Interviewer: The target is the sulfocyanin-like C-terminal domain-containing protein from Alphaproteobacteria.

Target sequence: MRAFRLAFLLPLGSIALAATLSGSAMAASTVNVTLWDKGTNADMATNLGMNMGGSDMSKATMGVRAVPAAVKAGEVTFEVTNNSSETIHEMIVVPVHDAKSPLPYNEAENRVDEDAAGHLGEVSELDPGKAGALRLKLKPGKYLLFCNIPGHFANGMWTEVTVQ

Starting binder sequence: MLKRIAKYKRYIRIGDDTYKVELAVYADGDFRRFYLRIFYVDLDGGIPVDEAVAAYIIDVDADGNVTVREQ

Designer: All the structures and binding outcomes here come from computation, and none is a measurement.

Interviewer: The first design is M1P/I5V. What do those binder residues touch?

Designer: Neither M1, in a loop, nor I5, in the first strand, has a steady contact with the target. Predicted binding is essentially unchanged, so the starting binder remains the parent sequence. The new residues make no steady contact either, which probably explains the indifference, though binder Q71 loses its packing against target L120.

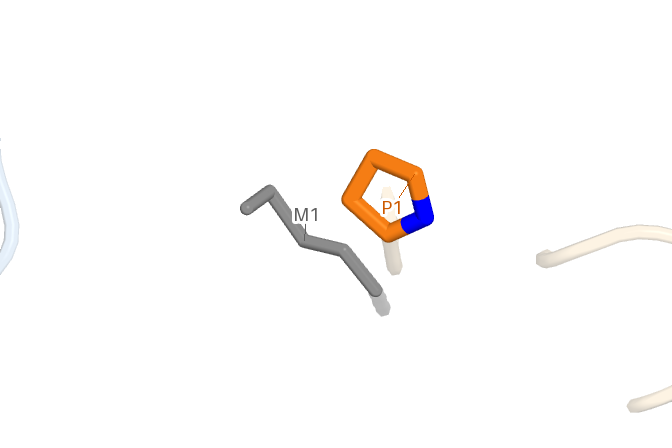
M1P, with no target residue near enough to draw; close-ups show the old side chain in gray, the new in orange and target residues in blue. Dashes in these pictures mark polar contacts in a single prediction; the text goes by what most predictions agree on, which may be fewer bonds.

Interviewer: What about K7Y/Y35V?

Designer: Binder K7, in the first strand, forms salt bridges with target E114 and D115, while Y35, in the third, rests against D115. The pair is predicted to weaken binding sharply, leaving no reliable bound structure. Removing both a positive charge and a broad ring from this acidic helix may be responsible, but their shares are unknown.

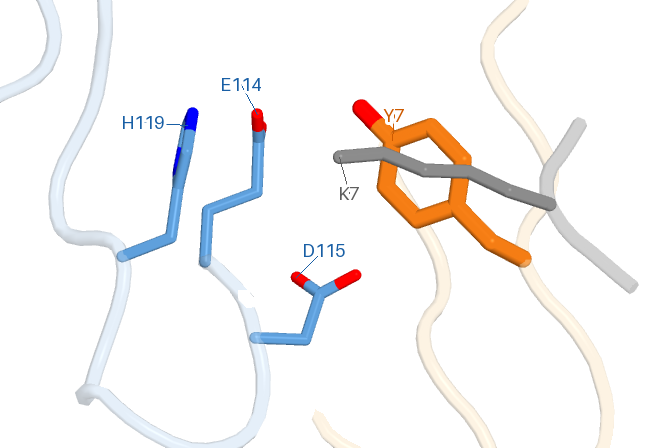
K7Y beside target E114, D115 and H119.

Interviewer: And I47S/Q71R?

Designer: Binder I47, in the fourth strand, sits against target A131 and G132. Q71, the final residue, hydrogen-bonds to the backbone of target G118 and H119 and leans on L120. This is a large predicted loss, and the binder's placement becomes uncertain. Serine offers little nonpolar surface, and arginine may suit the backbone contacts poorly. Either could account for it.

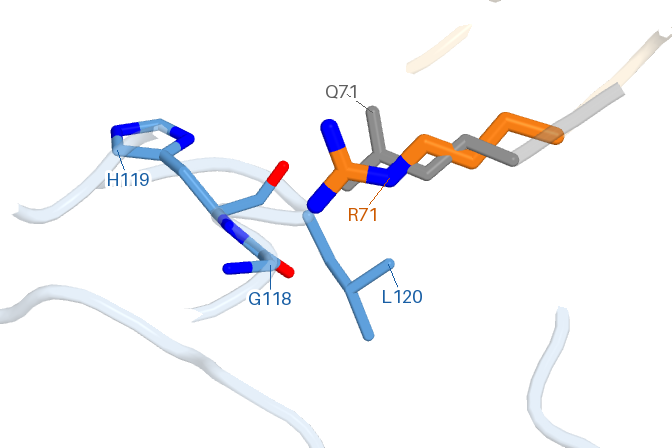
Q71R overlaid on the parent's pose, with target G118, H119 and L120.

Interviewer: How does I47L/V49M fare?

Designer: Along with I47's contacts, it alters binder V49, which lies against target A133. Predicted binding falls steeply, with no trustworthy pose. Both replacements are hydrophobic, so shape may be the issue. Isoleucine and valine branch close to the backbone and favor strands, which could matter where the binder's fourth strand pairs with a target strand.

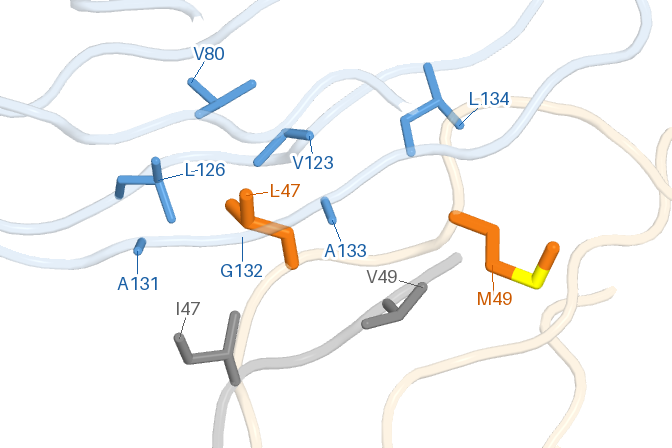
I47L/V49M overlaid on the parent's pose, with target A131, G132, A133 and L134.

Interviewer: What happens with M1E/Y26H?

Designer: Binder M1 has no steady contact. Y26, in the second strand, hydrogen-bonds to target D113 and lies against D113 and D115. The design is predicted to strengthen binding and becomes the parent sequence. Binder E1 stays out of contact, while H26 both hydrogen-bonds to target D115 and rests against it. Binder K7 trades its salt bridge with D115 for one with target E122, A24 loses its packing with D115, and E51 loses its salt bridge to target R135. The smaller polar ring may fit D115 better, though M1E could also contribute.

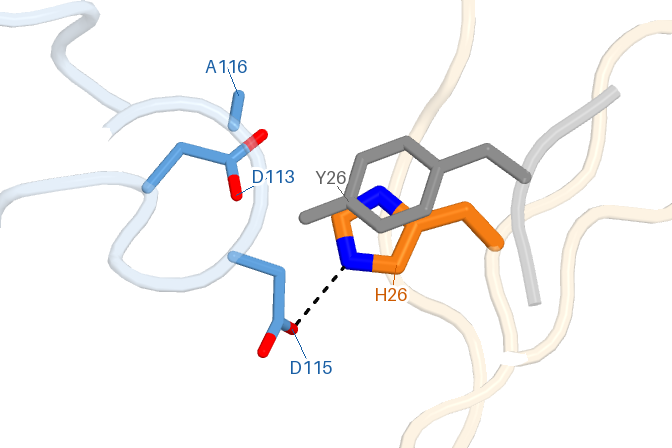
Y26H with target D113, D115 and A116.

Interviewer: On that parent, what does V49T/Q71P do?

Designer: Binder V49 touches target A133, and Q71 hydrogen-bonds to the backbone of target H119. A large predicted loss follows, without a dependable pose. Threonine keeps valine's shape but puts a hydroxyl into a nonpolar contact, and proline cannot donate a hydrogen bond. Both are plausible causes.

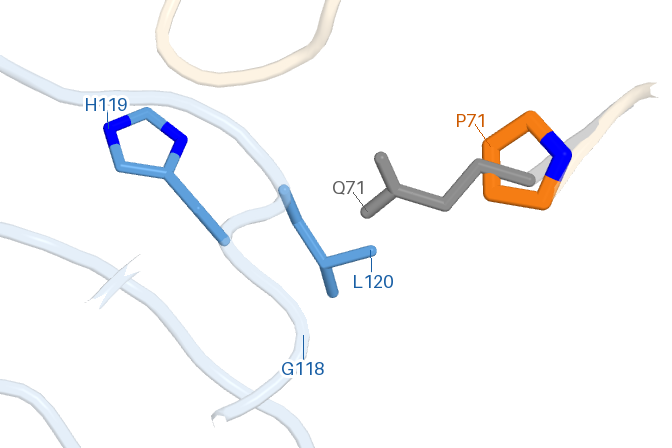
Q71P overlaid on the parent's pose, with target G118, H119 and L120.

Interviewer: Then P48A/V49A?

Designer: Binder P48 makes a backbone hydrogen bond with target A133, the residue V49 rests against. The mutations are predicted to weaken binding greatly, and the docking is unresolved. Alanine can make the same backbone bond, so I suspect the loss of proline's rigidity, valine's packing, or both.

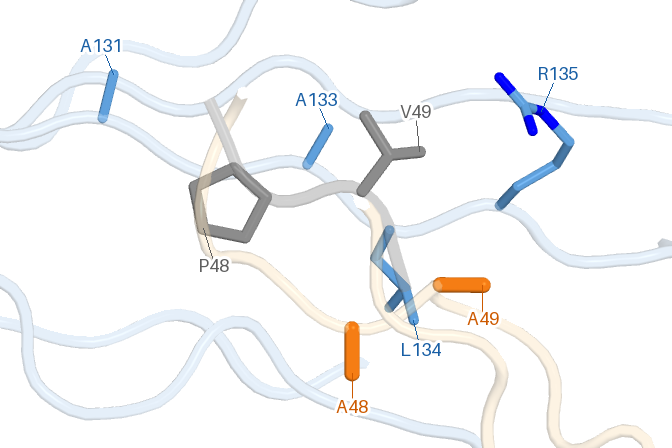
P48A/V49A overlaid on the parent's pose, with target A131, A133, L134 and R135.

Interviewer: How about Y40R/V49T?

Designer: Binder Y40, in the third strand, has no steady target contact, and V49 still meets target A133. Predicted binding drops heavily, with no convincing placement. Every design altering V49 so far has lost badly, which casts suspicion on V49T, but this pair cannot separate the two mutations.

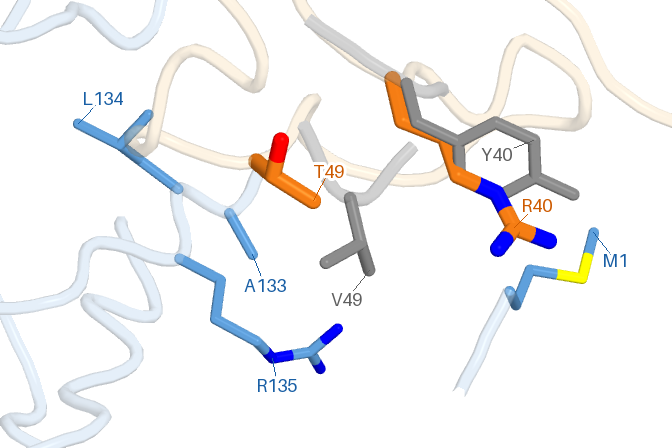
Y40R/V49T overlaid on the parent's pose, with target M1, A133, L134 and R135.

Interviewer: What does Y35M do by itself?

Designer: It replaces the binder ring lying against target D115. The result is a large predicted loss, and no reliable complex emerges. This time one mutation is responsible. A flexible methionine probably cannot supply tyrosine's flat, rigid surface, so Y35V may also have hurt earlier.

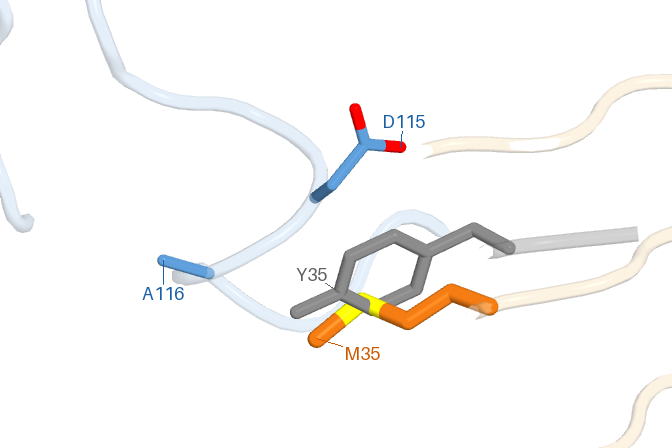
Y35M with target D115 and A116.

Interviewer: And I47M alone?

Designer: Binder I47 covers target A131 and G132. Methionine there is predicted to weaken binding severely, leaving the pose in doubt. Those small target residues expose a shallow surface that seems to suit isoleucine's compact, branched shape. That reading also fits the designs carrying serine or leucine here.

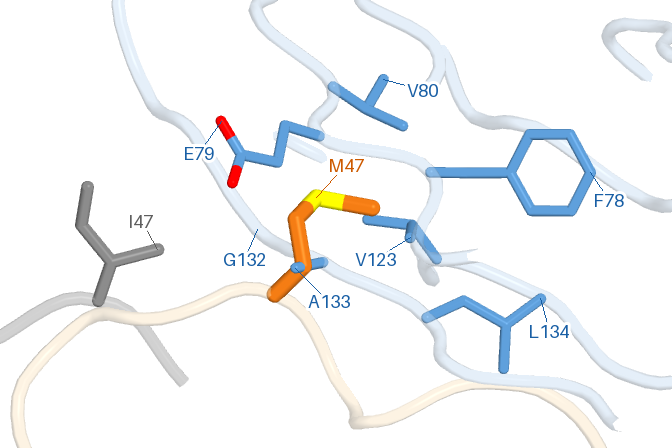
I47M overlaid on the parent's pose, with target V123, G132, A133 and L134.

Interviewer: What comes of R4Y/K9A?

Designer: Both are in the binder's first strand. R4 forms salt bridges with target E109 and E114, though it is also near the like-charged R111. K9 hydrogen-bonds to target S124. The predicted loss is large, with no settled binding position. Removing two positive charges facing a largely acidic surface probably outweighs any relief from R111.

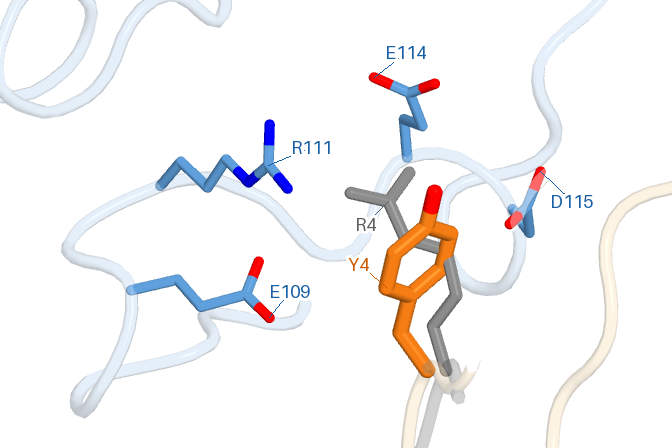
R4Y overlaid on the parent's pose, with target E109, R111, E114 and D115.

Interviewer: Take A24D/I47F.

Designer: Binder A24, in the second strand, only grazes target D115, while I47 lies against target A131 and G132. Binding is predicted to weaken drastically, and the binder cannot be placed with confidence. Aspartate would bring a negative charge near D115, and phenylalanine abandons the shape that position 47 seems to need. Either might suffice.

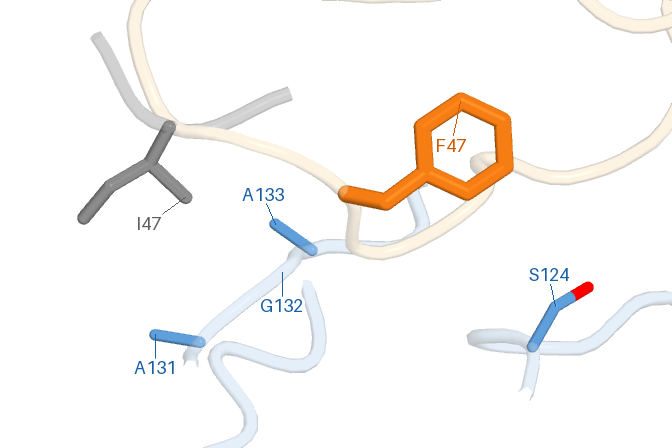
I47F overlaid on the parent's pose, with target S124, A131, G132 and A133.

Interviewer: What about Y40R on its own?

Designer: Binder Y40 makes no steady contact with the target. The mutation gives a predicted gain and joins the parent sequence. R40 has no steady contact either, although binder R4 gains a salt bridge with target D115 and loses the one with E109. The contacts do not clearly explain the gain, but extra positive charge may help. The result also points to V49T as the cause of the predicted loss in Y40R/V49T.

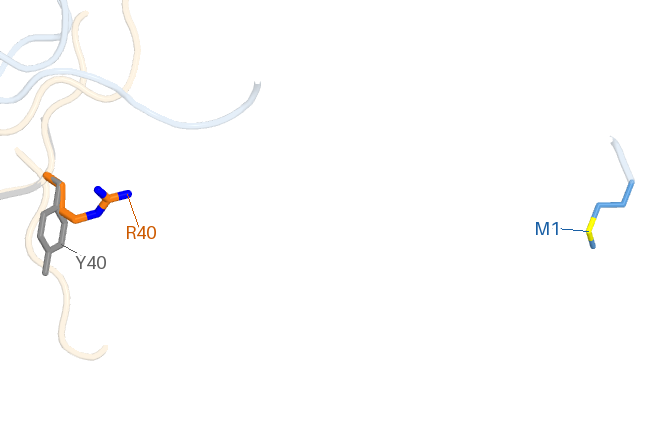
Y40R with the target's M1.

Interviewer: From there, how does E22A/Y35G do?

Designer: Binder E22, in the second strand, sits near the like-charged target E122, and Y35 rests against target D115. This brings a large predicted loss and no credible pose. Alanine should remove the repulsion, but glycine strips away the ring and may loosen the strand. Given Y35M, I suspect Y35G, and E22A's own effect is unknown.

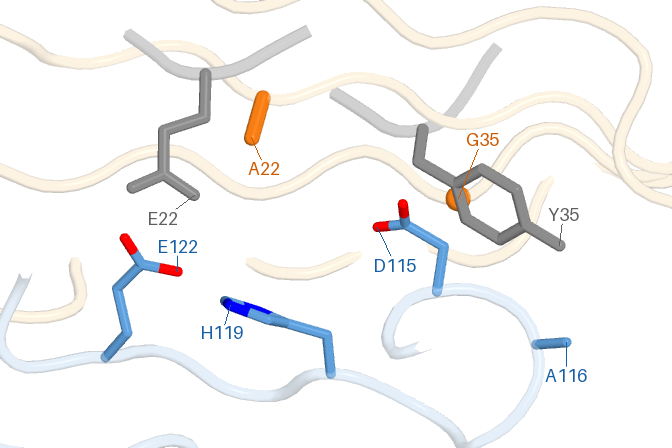
E22A/Y35G with target D115, A116, H119 and E122.

Interviewer: And K20L/H26M?

Designer: Binder K20, in the second strand, just brushes target E122 and S124. H26 lies against target D115 and hydrogen-bonds to it. The pair is predicted to weaken binding markedly, with no well-defined complex. Methionine lacks the ring and hydrogen-bond donor that histidine and tyrosine share, and leucine removes a positive charge near E122. Both may matter.

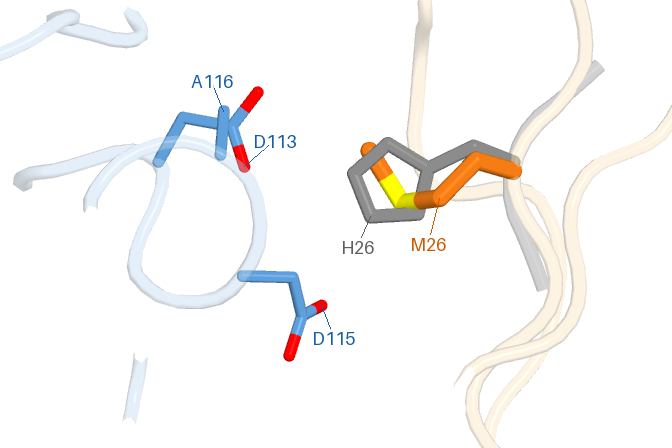
H26M overlaid on the parent's pose, with target D113, D115 and A116.

Interviewer: What is the effect of R4N/R37Q?

Designer: Binder R4 now forms salt bridges with target E114 and D115, still near R111. R37, in the third strand, has a salt bridge with D115 and both touches and hydrogen-bonds to target H119. It is a predicted loss, though less severe, and the parent sequence stays. Binder N4 hardly reaches D115, while Q37 hydrogen-bonds to H119, including its backbone. Binder K7 shifts from target E122 back to D115. These neutral contacts and K7's shift apparently cannot replace the arginines' salt bridges.

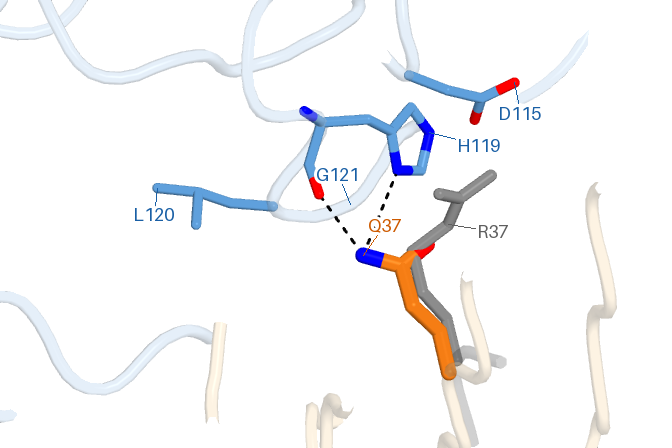
R37Q with target D115, H119, L120 and G121.

Interviewer: How does E22D/D42F turn out?

Designer: Binder E22 is close to the negative charge of target E122, and D42, in the third strand, has no steady contact. The design is predicted to strengthen binding and becomes the parent sequence. The shorter D22 has no steady target contact, and F42 only skims target R135. Binder E51 regains its salt bridge to R135, and Q71 its hydrogen bond to the backbone of target G118. Binder K7 loses its salt bridge to E122, and R37 its hydrogen bond to target H119. Reduced repulsion is a plausible reason, but neither mutation can be credited alone.

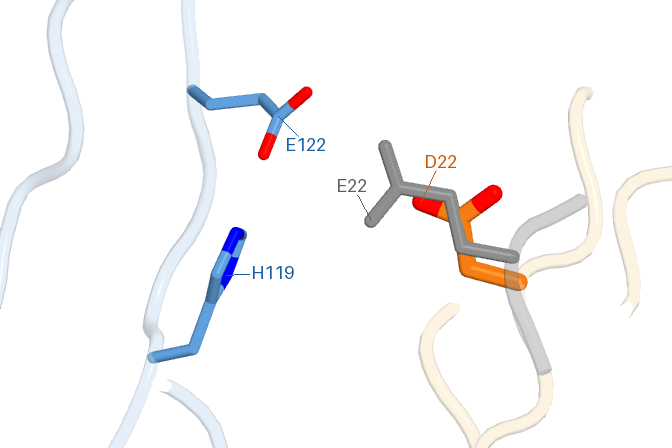
E22D with target H119 and E122.

Interviewer: Which design is best overall?

Designer: The one carrying M1E/E22D/H26 in place of Y26, together with Y40R/D42F. It has a confidently modelled interface and a large predicted gain over the start.

Its sequence is: ELKRIAKYKRYIRIGDDTYKVDLAVHADGDFRRFYLRIFRVFLDGGIPVDEAVAAYIIDVDADGNVTVREQ

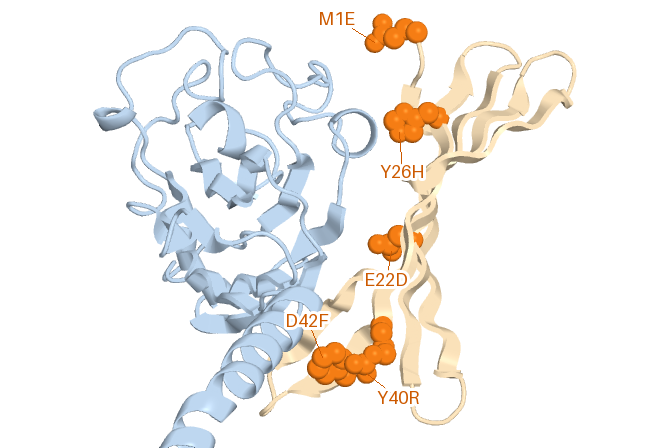
The final complex, with the target pale blue, the binder pale orange and side chains that differ from the start as orange spheres.

Interviewer: So what does this target want from a binder?

Designer: The predictions favor holding two regions. One is the target strand from A131 to L136, which pairs with the backbone of binder P48, D50 and A52. Here they favor branched, nonpolar side chains, specifically I47 and V49, with binder E51 forming a salt bridge to target R135.

The other is the acidic helix bearing target E114 and D115. It favors positive side chains at binder positions 4, 7 and 37, tyrosine at 35, and a hydrogen-bonding ring such as histidine at 26. Nearby, binder F39 rests against target G121, and Q71 hydrogen-bonds to the backbone of target G118 and H119.

The predictions argue against replacing Y35, I47 or V49, even with similar residues, and against stripping positive charge from the binding face. More tentatively, they favor keeping negative charge away from target D115 and E122, and making changes at the margins of the interface while preserving these anchors.